The starting design was a 121-residue nanobody set against an HPt domain-containing protein from Fibrobacter. Every structure and outcome described here came from computation, and none was measured.

Target sequence: MTLSEFYSSLGESLDAVLERLRMESRVAKYLGLFLNDPSFSELKAAFAANDAKTAFRAAHTLKGVAANLGLNKLSASSSELTEDLRPEAFTANSQALLEKVEADYVAAVAGIKQLN

Starting nanobody: QVQLVESGGALVQPGGSLRLSCAASGFTSSSNLYRWYRQAPGKEREWVAGILISGSITSYEDSVKGRFTISRDDARNTVYLQMNSLKPEDTAVYYCAKVDKTPSGSYYEYWGQGTQVTVSS

The two are predicted to dock like this:
Amino acid sequence: MTLSEFYSSLGESLDAVLERLRMESRVAKYLGLFLNDPSFSELKAAFAANDAKTAFRAAHTLKGVAANLGLNKLSASSSELTEDLRPEAFTANSQALLEKVEADYVAAVAGIKQLN
Amino acid sequence: QVQLVESGGALVQPGGSLRLSCAASGFTSSSNLYRWYRQAPGKEREWVAGILISGSITSYEDSVKGRFTISRDDARNTVYLQMNSLKPEDTAVYYCAKVDKTPSGSYYEYWGQGTQVTVSS
């Protein structure tokens, strides 16, 4: 799967990402590094620990990393969860928002692993 | 109707081991977030361990790390807390909790009734 096919498969645009990162080789490199980014696993661990402060920080980091890589769907769902957690307390909506982030994260990671 | 049933609490000597079980029934959501809490006499309820079953993520409170292990049995809708090297300060009522949907679709943390663990020589 090419970079263009990857971004299209997620409903995203490689051209928009290239405006920021300039080179396809850099985009591919940073997508590969994203597989090792701990933010999502830290977010899930914070939910397991009932630790809303840590969950907020992890969601906020994931939002930023996703935005920089042009993963705008994941950045948007992460942003929505970030705003829900900003008071550093879980709400009745927090679990549903985590599930939305997880769906977007899993789709992105699966696509990255298919890159040539 | 949703239900959480803890079992396995007992009186044990210091250094002993117990395995607590939390059997879940009546839940219809795909949410798989469980936590164990404990409440010692005269103290506030505190978080001990948690598991987010999708992705097999576990977390532990510092004083139990290396001694307690949370795990699950998918086939039985059951979560376990293996407690090794038990200390008198582990004496508490242990509660299982599950984050899942209400019938109205909001998420809520459901609680069992608790099981007593007593560590005494």

Numbering runs sequentially along each chain, without an antibody scheme. Binder L33 and R35 in CDR1, with framework Y37 and W47, gathered around target F47, A48, A49 and N50, where a helix ended in a loop. In CDR2, L52, I57 and S59 lay along the target helix bearing K44 and A45, while S54 hydrogen-bonded to target E102. In CDR3, V99 and Y107 rested against target Q95. Each mutant was built on the best design so far, called the template.

## Mutant 1

With R35→Y and G50→E, the target was predicted to find the binder a far looser partner. R35 had hydrogen-bonded to target N50 and the backbone of target F47, while G50 grazed target A48. The mutant could not be placed reliably. Arginine suits the exposed carbonyls at a helix end, so losing it may have hurt, as may crowding from the glutamate.

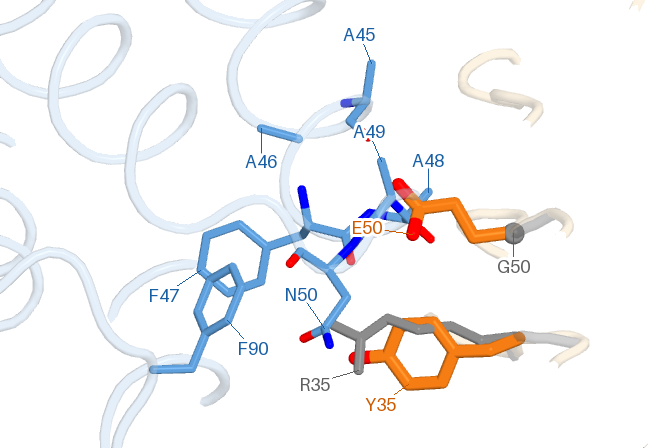
R35→Y and G50→E are overlaid on the template pose near target F47, A48 and N50, with old side chains gray, new ones orange and target residues blue. Each close-up shows one of several predicted models, with close polar atoms joined by dashes; only those that persist from model to model count as bonds in the text.

## Mutant 2

The L33→K, G50→Y and I51→L mutant lost much of its predicted affinity. L33 had lain against target F47 and A48, whereas G50 and I51 only brushed A48. No dependable pose emerged. A charge beside that nonpolar patch was one plausible cost, and tyrosine's bulk another.

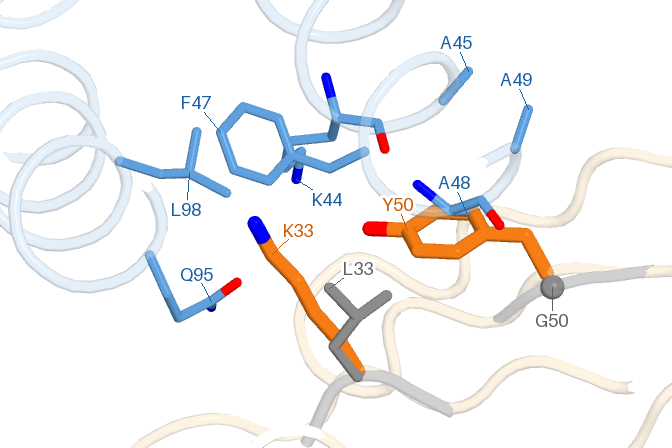
L33→K and G50→Y are overlaid on the template pose near target F47 and A48.

## Mutant 3

Against the target, the I51→T and G55→L mutant was predicted to perform far worse than the template. I51 had skimmed target A48, and G55 target K44. Such faint contacts did not explain the result, and the mutant's placement was uncertain.

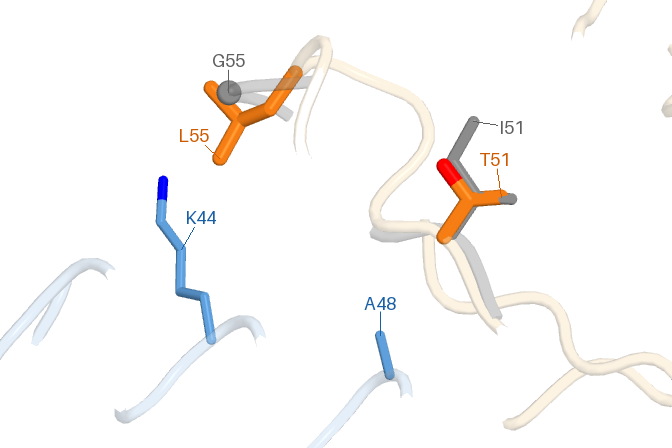
I51→T and G55→L are overlaid on the template pose beside target K44 and A48.

## Mutant 4

I51→V and Y107→S produced much looser computed binding than the template. Y107 had leaned on target Q95 and A96 and hydrogen-bonded to target E99. Serine keeps a hydroxyl but probably lacked the reach. Without a trustworthy pose or separate swaps, V51 could not be excluded as a cause.

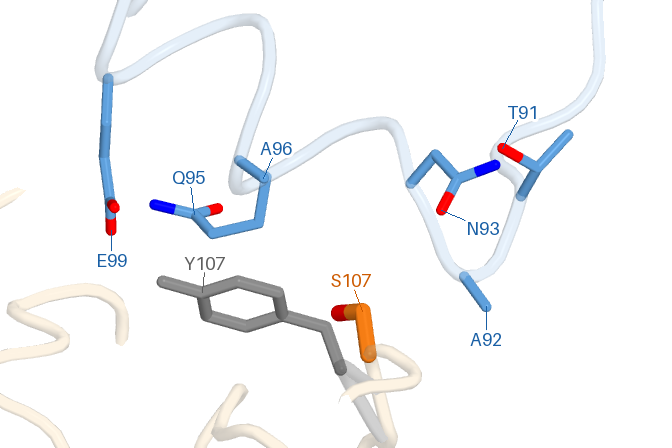
Y107→S is overlaid on the template pose near target Q95, A96 and E99.

## Mutant 5

In the predictions, G55→Y and I57→A appeared to compromise binding severely. I57 had covered target K44 and A45, with G55 just reaching K44. The new arrangement was unreliable, so crowding by tyrosine remained only a possibility.

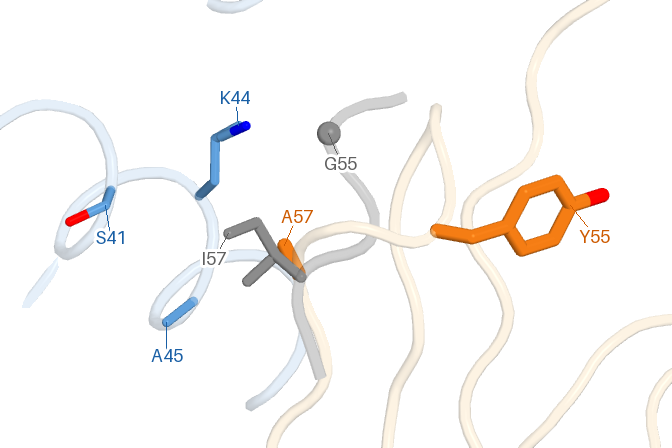
G55→Y and I57→A are shown with target S41, K44 and A45.

## Mutant 6

Given S54→L, I57→E and Y107→D, the mutant was expected to fall far short of the template in binding. The swaps removed side chains that had hydrogen-bonded to target E102 and E99, and no clear pose remained. Aspartate near the acidic target E99 may have added repulsion.

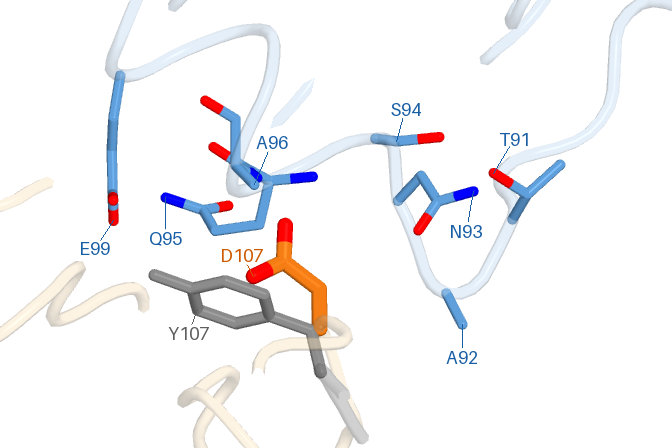
Y107→D is overlaid on the template pose near target Q95, A96 and E99.

## Mutant 7

S31→R, I57→W and S59→V made the binder a far looser predicted partner. S31 had sat at the fringe of target Q95 and E99, I57 against target K44 and A45, and S59 hydrogen-bonded to the A45 backbone. Valine's branched side chain cannot make that bond and may have fitted poorly, but the mutant's position was unresolved and no swap could be singled out.

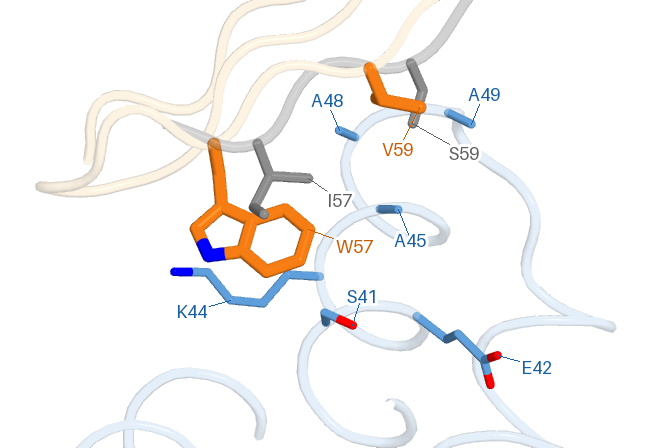
I57→W and S59→V are shown with target S41, K44, A45 and A49.

## Mutant 8

The I57→W and V99→P mutant gained predicted affinity and became the template. W57 lay against target S41 and K44, where isoleucine had met K44 and A45. P99 traded valine's packing against target Q95 for a backbone hydrogen bond to it.

Elsewhere, binder S31 and L33 engaged target Q95, and binder K101 met target A92. Binder Y107 left target Q95, A96 and E99 and now sat on the target loop of F90, T91 and A92. This rearrangement may have supplied the gain, though neither swap could claim it alone. Tryptophan at 57, also present in mutant 7, was evidently acceptable in this company.

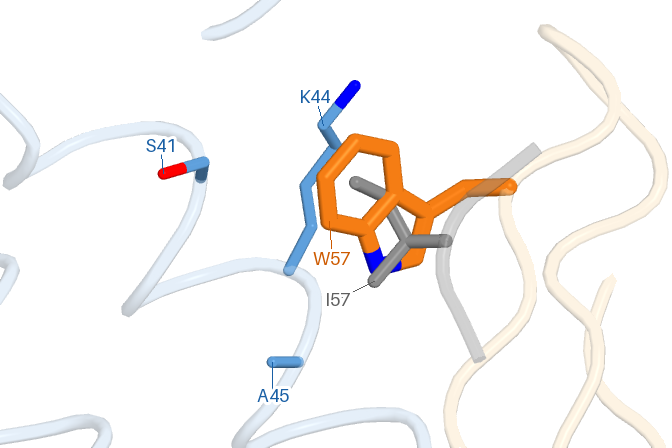
I57→W is shown with target S41, K44 and A45.

## Mutant 9

The W57→G and Y107→F mutant performed far worse than the template in the predictions. W57 had contacted target S41 and K44, and Y107 the target's F90 loop. No credible pose was found. Glycine may have made CDR2 too flexible, but the old contacts did not settle the cause.

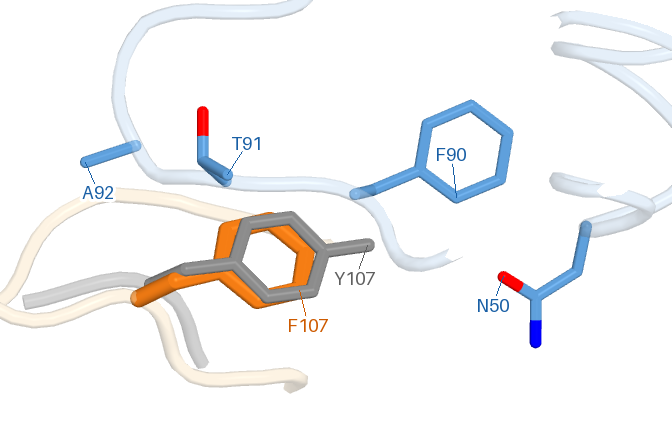
Y107→F is shown with target F90, T91 and A92.

## Mutant 10

G50→F and K101→L produced much looser modelled binding. K101 had rested on target A92, and G50 lay just within reach of target A48. The mutant had no well-defined placement. As in mutants 1 and 2, position 50 may have lacked room for a side chain, though losing the lysine could also have mattered.

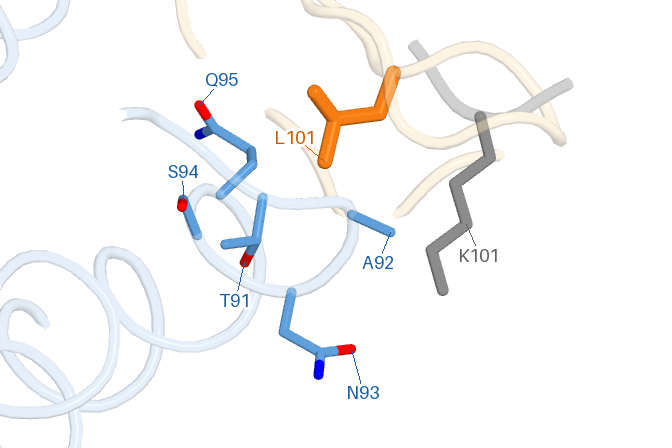
K101→L is shown with target T91, A92 and Q95.

## Mutant 11

L52→I and G105→D appeared roughly neutral for predicted binding, and neither was kept. I52 retained leucine's contact with target K44 but lost target L98. D105, like the glycine, hardly met target A92, which may explain why its charge was tolerated.

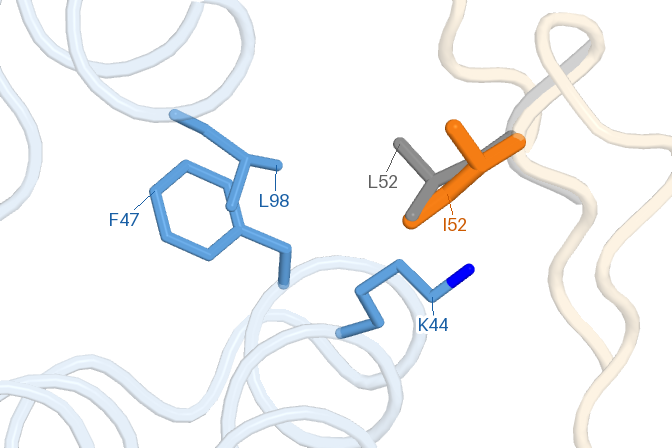
L52→I is shown with target K44, F47 and L98.

## Mutant 12

Given R35→A and G50→Q, binding was expected to fall well below the template's. R35 had hydrogen-bonded to target N50 and the backbones of target F47 and A48, which alanine's side chain cannot do. No reliable pose resulted. Once again, losing the arginine was entangled with enlarging binder G50 beside target A48.

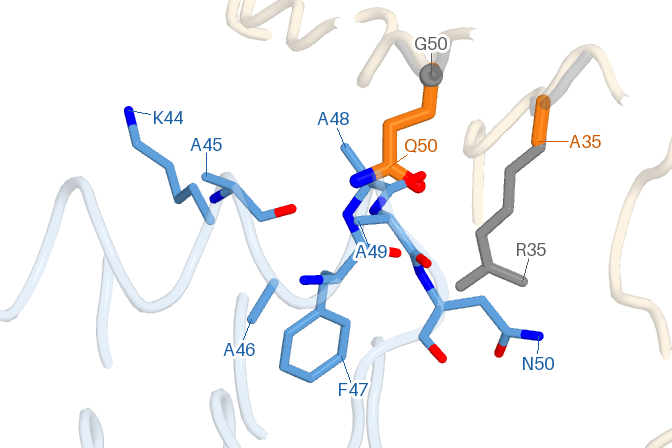
R35→A and G50→Q are overlaid on the template pose near target F47, A48 and N50.

## Mutant 13

With W57→S, S59→A and Y107→L, the target was predicted to find a tighter partner, and all three swaps entered the template. S57 kept contact with target K44 but gave up target S41. A59 only brushed target A45, where serine had packed, and L107 occupied the same target F90, T91 and A92 as tyrosine. The contacts did not explain the gain, but they suggested that neither aromatic ring was essential.

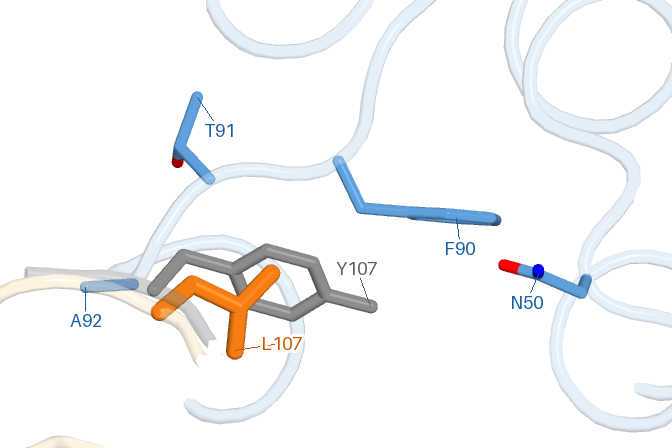
Y107→L is shown with target F90, T91 and A92.

## Mutant 14

The A59→S, P99→L and L107→Y mutant suffered a large loss of predicted affinity and could not be positioned with confidence. Two swaps restored residues from earlier templates, which cast suspicion on P99→L. Proline had scarcely touched target Q95 in this template, so its value may have lain in shaping CDR3, although that swap was not isolated.

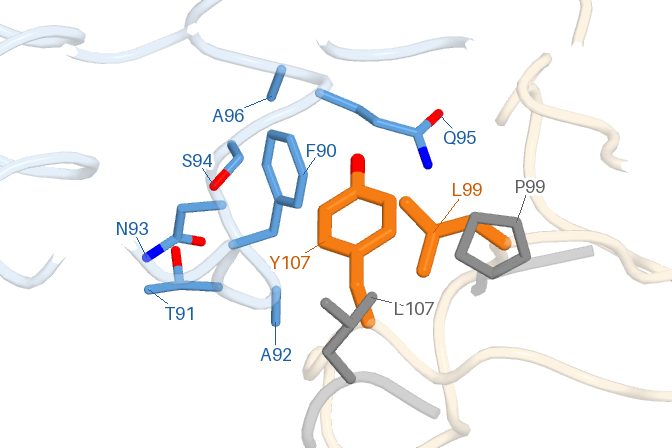
P99→L and L107→Y are overlaid on the template pose near target F90, A92 and Q95.

## Mutant 15

The L52→F and G55→D mutant was predicted to perform far better than the template and replaced it. F52 kept leucine's partners, target K44 and L98, perhaps covering them more fully. Where glycine had made only glancing contact, D55 formed a salt bridge with K44, and binder S57 switched from packing against that lysine to hydrogen-bonding with it.

Lysine offers both a nonpolar stem and a charged tip, and this combination plausibly satisfied both. The pair's benefit apparently outweighed D55's closeness to the like-charged target E102.

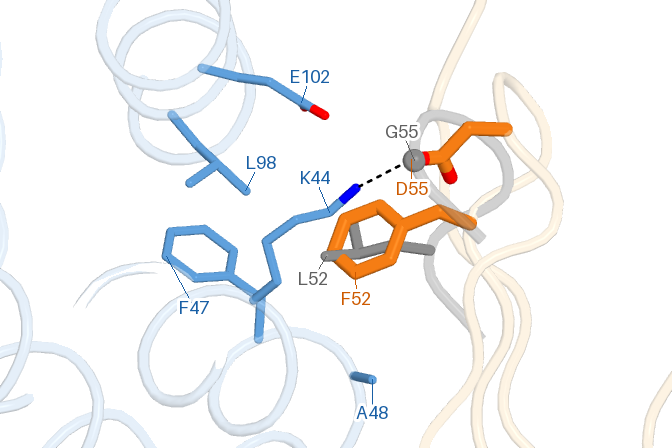
L52→F and G55→D are shown with target K44, L98 and E102.

## Mutant 16

R35→W and F52→I produced far looser computed binding, with no convincing pose. Isoleucine had roughly matched leucine in mutant 11, so losing R35's hydrogen bonds to target F47, A48 and N50 seemed the likelier cause. Removing the ring from target K44 and L98 may have contributed.

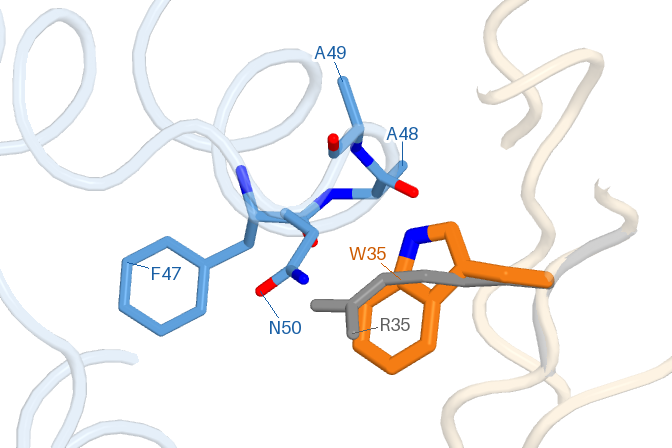
R35→W is overlaid on the template pose near target F47, A48 and N50.

## Mutant 17

F52→W and G105→F appeared to weaken predicted binding greatly. W52 kept target K44 and L98, reached target F47 and added a hydrogen bond to the K44 backbone, while F105 stayed marginal to target A92. However, binder N32 and L33 lost their hold on target Q95, and binder S57 lost its hydrogen bond to K44. The larger ring may have gained its own contacts by displacing others, though F105 could have shared responsibility.

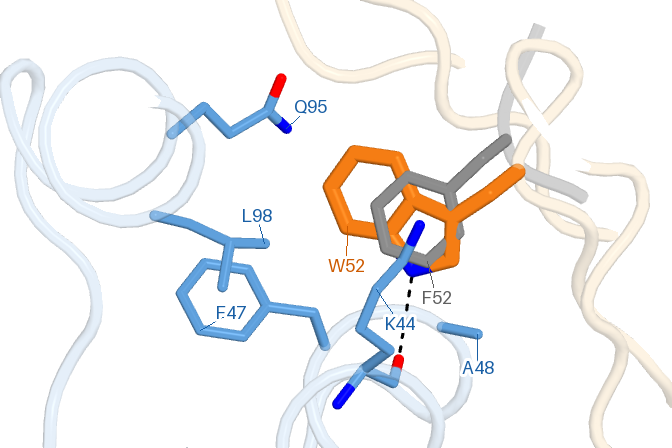
F52→W is shown with target K44, F47, Q95 and L98.

## What the predictions favored

The best design was mutant 15, which was predicted to bind far better than the start and had a confidently modelled interface. Its net swaps were L52→F, G55→D, I57→S, S59→A, V99→P and Y107→L.

Final nanobody: QVQLVESGGALVQPGGSLRLSCAASGFTSSSNLYRWYRQAPGKEREWVAGIFISDSSTAYEDSVKGRFTISRDDARNTVYLQMNSLKPEDTAVYYCAKPDKTPSGSLYEYWGQGTQVTVSS

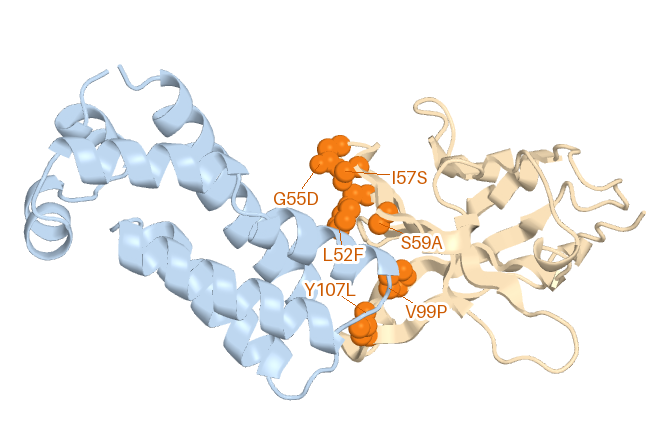
The final complex is shown with the target pale blue, the binder pale orange and side chains that differ from the start as orange spheres.

At the target's helix end, F47 through N50, the predictions favored keeping a nonpolar L33, a hydrogen-bond-donating R35 and glycine at binder position 50. Binder Y37 and W47 also held this patch but were never varied. Around target K44, they favored a medium-sized aromatic at 52, an acid at 55 and a small hydroxyl at 57, with a compact A59 against target A45. Binder S31, N32 and L33 held target Q95, with P99 nearby, while K101 and the aliphatic L107 covered the target loop from F90 to A92.

The predictions disfavored mutants that replaced binder R35, enlarged G50, charged position 33, put tryptophan at 52, placed bulky hydrophobic groups at 55 or used short polar residues at 107. Because every mutant combined swaps, these preferences were firmer for the combinations than for any single residue.